Point mutations in a nanobody directed at a bacterial response regulatory domain

The nanobody covered a largely helical surface of its target, a bacterial response regulatory domain-containing protein, where charged and polar side chains lay alongside hydrophobic ones and stretches of loop. All structures and effects on binding described here were predicted by computation, and none was measured.

Target sequence: MSDMNMLNGKKVLAVDDEPDILAALVELLDMCEVVTASTFEEANELLISHDFDIAILDIMGVDGYGLLEIANRKSVPAVMLTAHAFTADNLVRTIKEGAYGYIPKEEITEIAAYLIDALNAQQKGENPWNAWQERLPSSYFERRWGAAWQDQDRDFWEQFKAGLKSRRTGKKKGPN

Starting nanobody sequence: EVQLVESGGGLVQAGGSLRLSCVASGININLFLNAWYRQPPGNERDWVATIGYKGTDYADSVKGRFTVSRDNAKNTLYLQMNSLEPEDTATYYCWDGFNSIWGQGTLVTVSS

Predicted structure:
Amino acid sequence: MSDMNMLNGKKVLAVDDEPDILAALVELLDMCEVVTASTFEEANELLISHDFDIAILDIMGVDGYGLLEIANRKSVPAVMLTAHAFTADNLVRTIKEGAYGYIPKEEITEIAAYLIDALNAQQKGENPWNAWQERLPSSYFERRWGAAWQDQDRDFWEQFKAGLKSRRTGKKKGPN
Amino acid sequence: EVQLVESGGGLVQAGGSLRLSCVASGININLFLNAWYRQPPGNERDWVATIGYKGTDYADSVKGRFTVSRDNAKNTLYLQMNSLEPEDTATYYCWDGFNSIWGQGTLVTVSS
């Protein structure tokens, strides 16, 4: 409720090669200044020449991981919005490459809530995966990828879970 | 408790070297994306170097002079800075991408 005011006037870059997805994001985020791009090159130029508060990046079709790297260099938090058949390997890579969320396109109507969570995490210097895990718990992935979905990356998932449980006492946000 | 603490900054003459350290506690930095940034006096923050999933990468201005590395046993991120120039003068910050946290910074001053 009060958190929805956090999005008012925020500049959002939305990158997806599917016009219907971009149109849906613009409509769902009508409280934001949404700028759309449909190619890697267009998005890269925008990230270089404009200031954004947050980015929504498709993984496929636009080199979403390449854009994530650029967003991180610019300290623009990015959430990955990906197709129905997203994979455990892409989830692990998304976490490892410094994204602020990993969202199935079937959850697109909840995009505003995911953006609020990411912005809160950045603003407070908190782990963005805490709020994300509450929205997409392991049972969600178990139903889609099977009960053993974490087995290939067991050491990674142990460290991920430990990082979620750690309390923060670090107070300094990075340079702005 | 998750914390990043930089050290190793100081005054050095042009052409000199420094090694910066960023000690992490409460997280294992080896598995996640880490980076060094710097903020020159009166200027915006610049990206310097990244270490993570794809290996290492560097800003053009420091390529060949700076090396980022990690020591898993010490849970420490390093930045080896060689052939320092006055333009390298800045506060240097380490960053952990998984926890979205920064260190407090360490000042490097390179005199001509």

Residues were numbered sequentially along each chain, not by an antibody scheme. In the starting model, the binder's CDR1 loop lay against target K96, E97, F156 and Q159, and CDR2 reached target E69, R73, R93, K96 and E97. CDR3 met a patch that included target I95, Y100, N127, W129, F160 and G163, while the framework touched target N72, R73 and the C-terminal tail. Each mutant was made from the best design so far and compared with it.

(1) N99R, in the binder's CDR3, was expected to reduce affinity. The asparagine had formed hydrogen bonds with target N127 and R168. Arginine rested against target N127 and G163 and bonded to the G163 backbone, but gave up the original bonds. Binder V2 also lost its backbone bond to target R167, and binder W102 its contact with target K173. The longer, positively charged side chain may have fitted poorly so close to target R168, and N99 was retained.

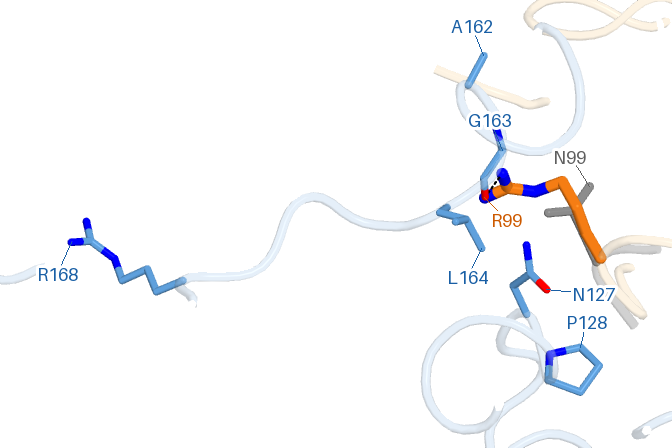
Binder mutation N99R, with the old side chain in gray, the new one in orange, and target residues including N127, G163 and R168 in blue. The close-ups each come from a single predicted structure, whose polar contacts are dashed; the text follows the consensus of the predictions, so the two can differ.

(2) L33Q, in CDR1, was predicted to be damaging. Like leucine, glutamine made a backbone-to-backbone hydrogen bond with target K96 and lay against target E97. It added a hydrogen bond to target N72, while binder W102 lost contact with target K173. One possible explanation was that the new bond did not repay the cost of removing a polar amide from water. The mutation was dropped.

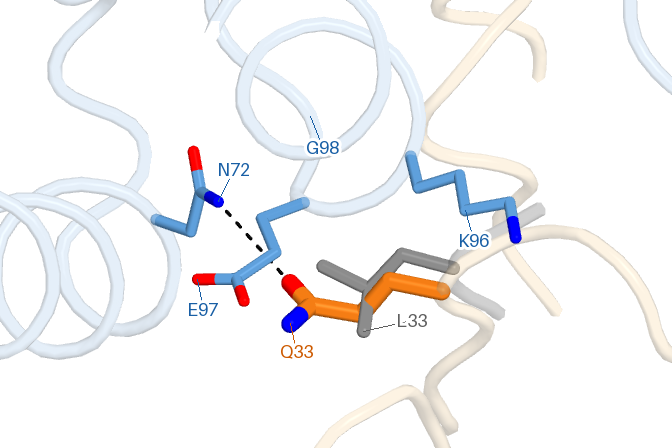
Binder mutation L33Q beside target N72, K96, E97 and G98.

(3) F98P, in CDR3, was expected to reduce affinity sharply. The phenylalanine had nestled among target I95, N127, W129, F160 and G163, a largely hydrophobic site well suited to an aromatic ring. The mutant could not be placed reliably on the target, so its contacts were unknown. Proline both removes the ring and restricts the backbone, and either effect could have contributed. F98 stayed.

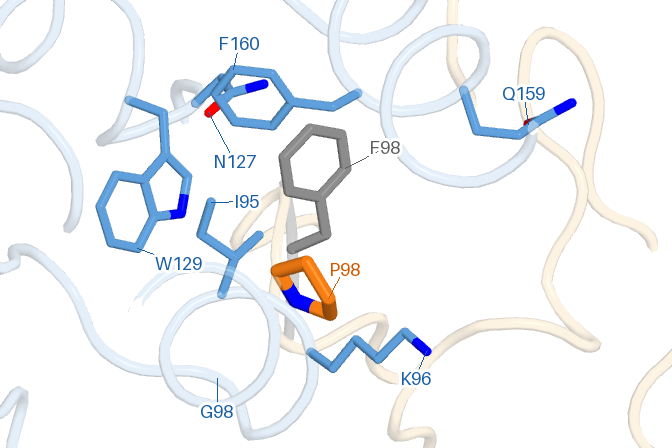
Binder mutation F98P with nearby target residues, including I95, N127, W129 and F160.

(4) L31I, in CDR1, was predicted to be tolerated, with essentially no change in affinity. Isoleucine preserved the leucine's contact with target Q159 and also reached target F156. Elsewhere, the backbone of binder N99 lost its bond to target R168, and binder W102 parted from target K173. The gains and losses may have offset each other, and the starting sequence remained the best design so far.

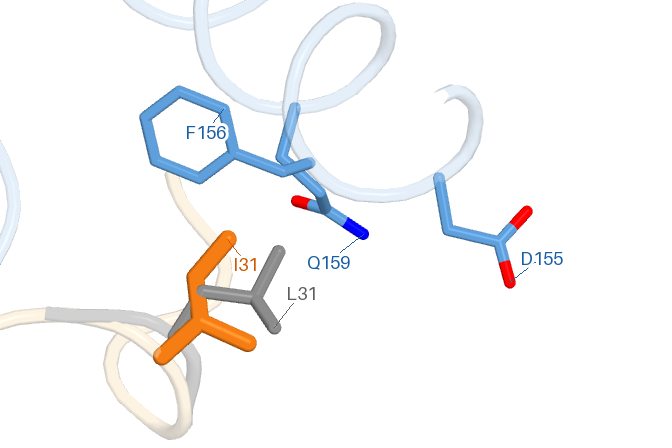
Binder mutation L31I next to target D155, F156 and Q159.

(5) For F32Q, at the next CDR1 position, the prediction was severely damaging. Phenylalanine had lain against target F156 and Q159, whereas the glutamine mutant gave no dependable model of the complex. A flexible, polar amide was probably a poor substitute for a ring beside the aromatic F156 of the target. The mutation was not kept.

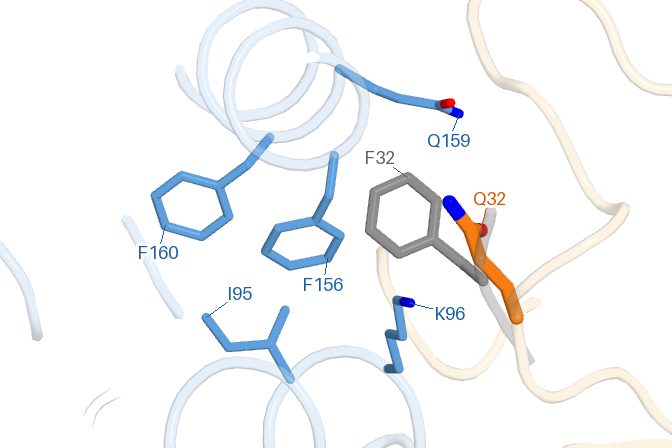
Binder mutation F32Q among target I95, K96, F156, Q159 and F160.

(6) N99W, in CDR3, was expected to reduce affinity greatly. Tryptophan leaned on target A162 and G163 but made none of the asparagine's hydrogen bonds to target N127 and R168. Bonds also disappeared between binder V2 and target R167, binder Y37 and target N72, and binder S100 and target Y100. Such scattered losses suggested that the bulky indole had shifted the way the nanobody sat, and asparagine was left in place.

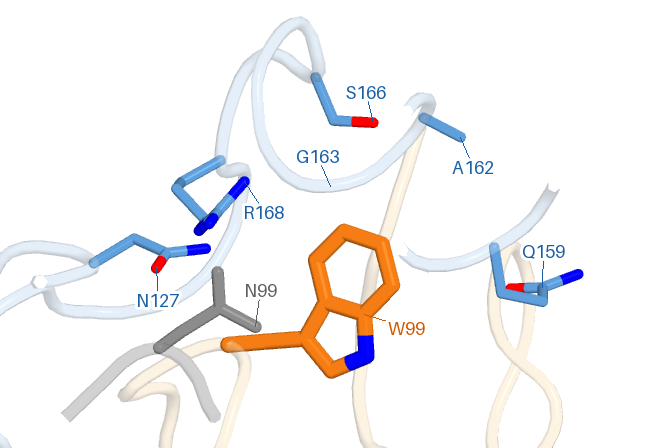
Binder mutation N99W with target residues including N127, A162, G163 and R168.

(7) L33V, in CDR1, was expected to enhance affinity. Valine made the same backbone bond to target K96 and the same contact with target E97 as leucine, so the contacts did not explain the gain. A compact, beta-branched side chain favors an extended backbone and might have steadied the pairing with the target's main chain. The L33V mutant became the best design so far.

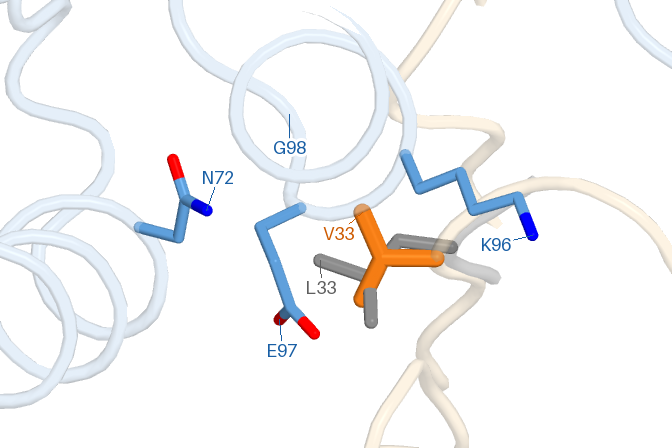
Binder mutation L33V beside target N72, K96, E97 and G98.

(8) N99W, now introduced alongside V33, was again predicted to be highly damaging. In this background, asparagine had bonded to target N127 and, through its own backbone, to target R168. Tryptophan replaced those bonds with packing against target N127, G163, S166 and R168, and binder E1 lost contact with target R167. The repeated result supported the inference that this position handled bulk poorly, and the mutation was discarded.

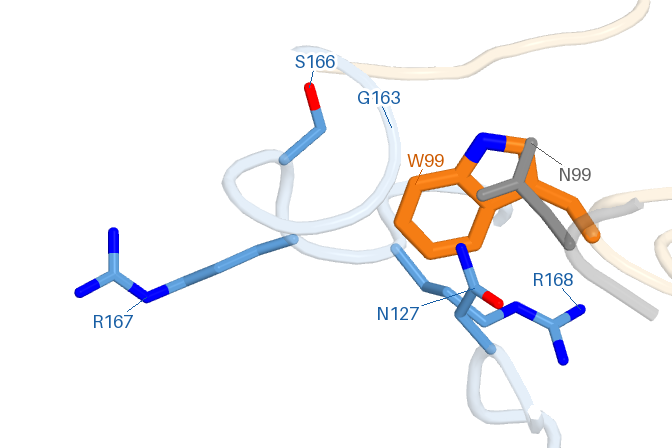
Binder mutation N99W near target N127, G163, S166, R167 and R168.

(9) N99S, at the same CDR3 position, was predicted to be advantageous. Serine only grazed target E126, N127 and P128, and the asparagine's bonds to target N127 and R168 were gone. Binder E1 also lost its contacts with target R167 and T169, and binder V2 its backbone bond to target R167. These losses offered no explanation for the improvement, although a smaller residue might have let CDR3 settle more easily. S99 was carried forward with V33.

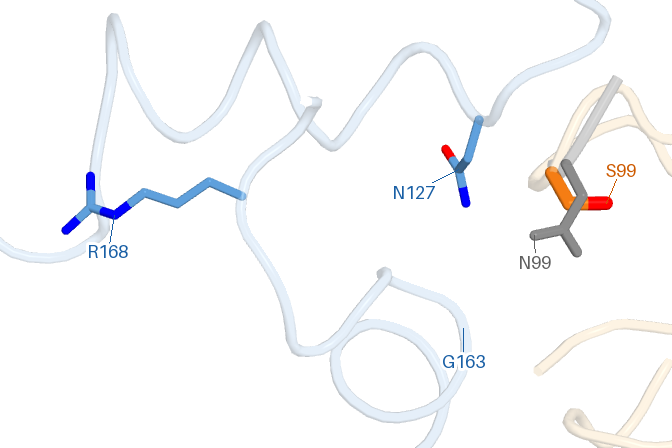
Binder mutation N99S with target N127, G163 and R168.

(10) F32L, in CDR1, was expected to reduce affinity by a large margin. The phenylalanine had rested on target F156 and Q159, and with leucine the binding arrangement became too uncertain to interpret. Because leucine is itself hydrophobic, this result and that of F32Q together suggested a need for the size or flat shape of the ring. F32 was retained.

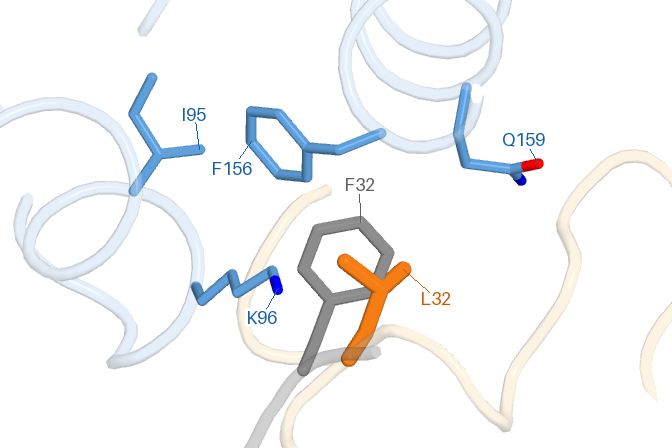
Binder mutation F32L among target I95, K96, F156 and Q159.

(11) With L31D, in CDR1, predicted affinity was about the same. Leucine had touched target Q159, while aspartate made only glancing contact with target K96 and Q159. Tolerance of both isoleucine and a charged residue implied that this side chain contributed little to the interface. The best design so far kept L31.

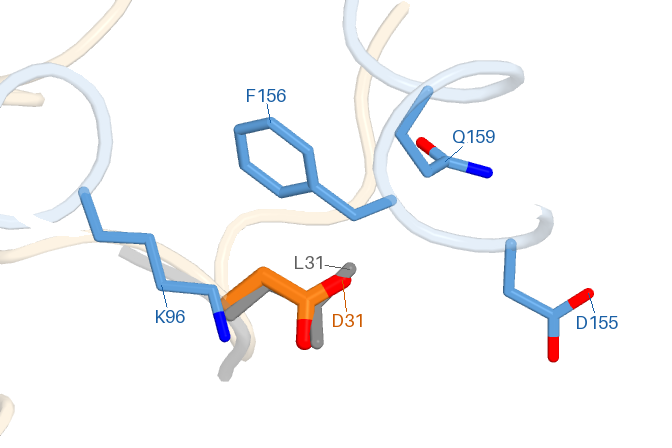
Binder mutation L31D next to target K96, D155, F156 and Q159.

(12) S100Q, in CDR3, was expected to enhance affinity. Serine had both hydrogen-bonded to and lain against target Y100. Glutamine preserved these interactions, added a hydrogen bond to the backbone of target G98, and reached target P128. Its greater length and terminal amide apparently allowed it to link neighboring target loops that serine could not span. Q100 joined V33 and S99 in the best design so far.

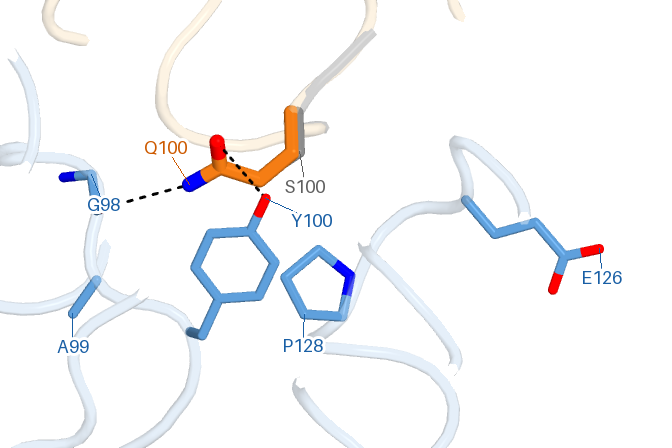
Binder mutation S100Q with target G98, A99, Y100, E126 and P128.

(13) Y53F, in CDR2, was predicted to be tolerated but to bring no benefit. Phenylalanine lay against target R93 and E97 just as tyrosine had. The ring therefore seemed to provide the contact, with little help from the hydroxyl group. The mutation was not adopted.

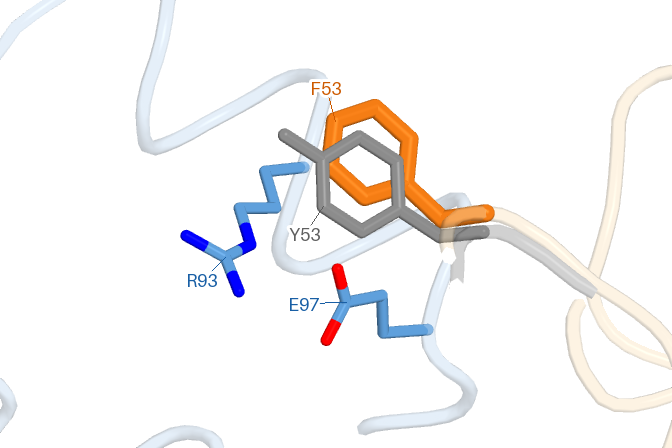
Binder mutation Y53F beside target R93 and E97.

(14) S99N, which restored the original CDR3 residue next to Q100, was predicted to be neutral. Serine by now rested against target N127. Asparagine regained its bond to that residue and its backbone bond to target R168. The backbone bond between binder V2 and target R167 also returned, and binder E1 and R45 touched target T169 and N176, respectively. Contacts with the target's tail thus appeared to be worth little, and the earlier advantage of serine may have depended on the neighboring residue. S99 was kept.

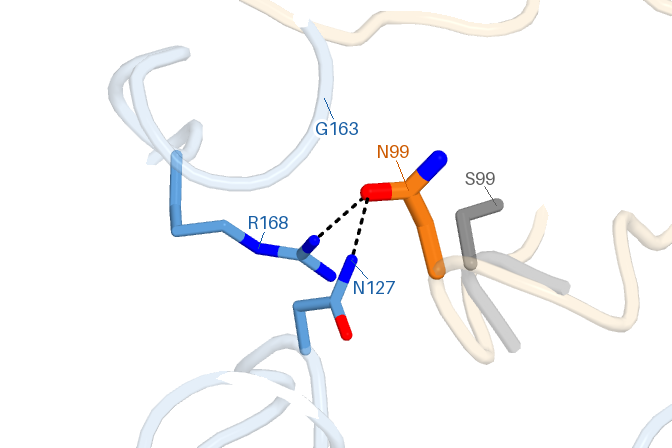
Binder mutation S99N with target N127, G163 and R168.

(15) F98S, in CDR3, was predicted to be strongly damaging. Serine still touched target I95 and made a backbone hydrogen bond to target W129, but the ring's packing against target N127, W129, F160 and G163 was lost. A new bond between binder Y53 and target E97 did not compensate. Since serine lacks the backbone restriction of proline, an unfilled hydrophobic site was the simplest explanation for both mutants at this position. Phenylalanine remained.

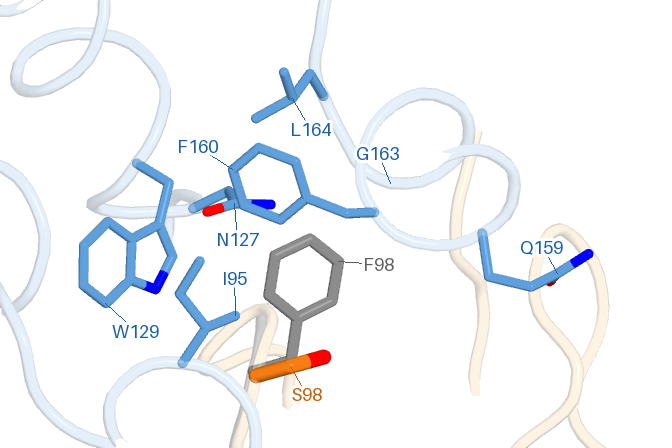
Binder mutation F98S among target residues including I95, N127, W129, F160 and G163.

(16) G97N, also in CDR3, was expected to reduce affinity substantially. The glycine had just brushed target G98 and A99, whereas asparagine pressed against target G98. Binder F98 gained a backbone bond to target N127, and binder Q100 a contact with target E126. However, binder F32, Y37 and W95 lost their packing on target K96, R73 and N72, respectively. The added side chain may have wedged the surfaces apart or disfavored a loop shape available to glycine. G97 was retained.

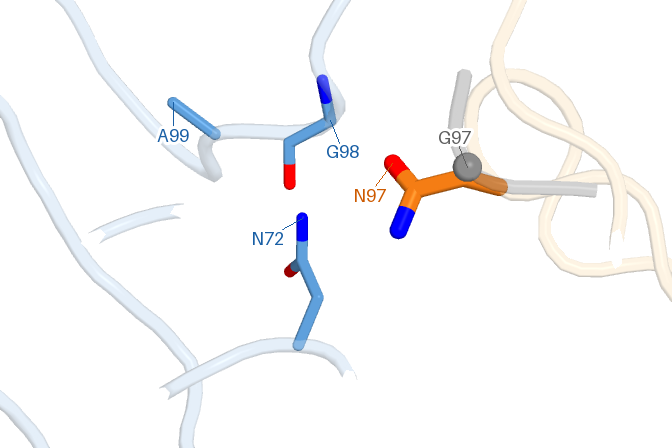
Binder mutation G97N near target N72, G98 and A99.

(17) V33R, in CDR1, was predicted to be damaging. Arginine kept the valine's backbone bond to target K96 and its contact with target E97, and it added a salt bridge to target E69 and packing on target N72. The contacts alone did not account for the decline. As with glutamine, confining and dehydrating a long polar side chain may have cost more than the new interactions returned. V33 stayed.

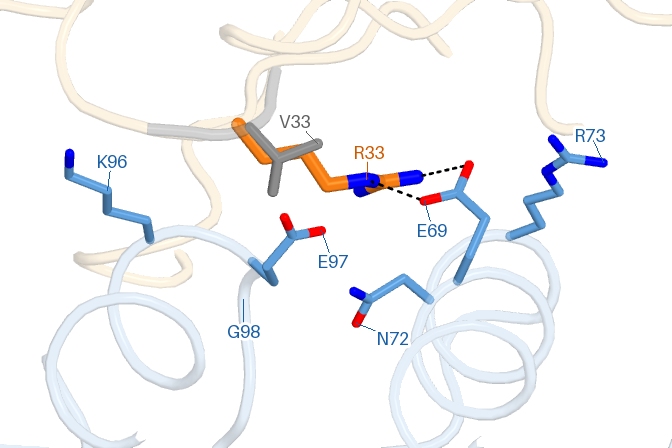
Binder mutation V33R with target residues including E69, N72, K96 and E97.

The best design overall combined L33V, N99S and S100Q, and was predicted to bind far better than the starting nanobody, with an interface that was modelled with confidence.

Final nanobody sequence: EVQLVESGGGLVQAGGSLRLSCVASGININLFVNAWYRQPPGNERDWVATIGYKGTDYADSVKGRFTVSRDNAKNTLYLQMNSLEPEDTATYYCWDGFSQIWGQGTLVTVSS

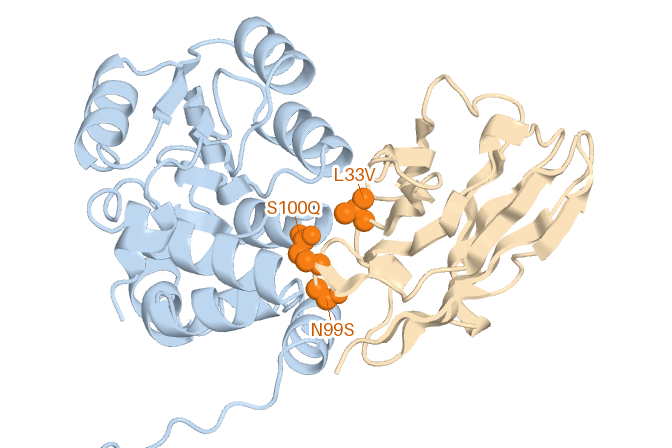
The final complex, with the target in pale blue, the binder in pale orange, and side chains that differ from the start shown as orange spheres.

Against this target, the predictions favored an interface anchored by aromatic rings: binder F98 in the site formed by target I95, N127, W129, F160 and G163, and binder F32 against target K96, F156 and Q159. Around these anchors they favored glycine at binder position 97, a compact valine at position 33 where the backbone paired with target K96, and a small polar residue, serine or asparagine, at binder position 99. Extra reach was rewarded at binder position 100, where glutamine bonded to target Y100 and the backbone of target G98. Binder position 31 accepted both substitutions tried, and position 53 did not need its hydroxyl. Binder Y37, W47, D57 and W95 covered target N72 and R73, but their importance was untested.

The predictions disfavored replacing either anchoring phenylalanine, putting asparagine in place of binder G97, and placing bulky residues at binder position 99 or long polar ones at position 33. An added hydrogen bond, salt bridge or contact with the target's tail was not by itself enough to raise expected affinity.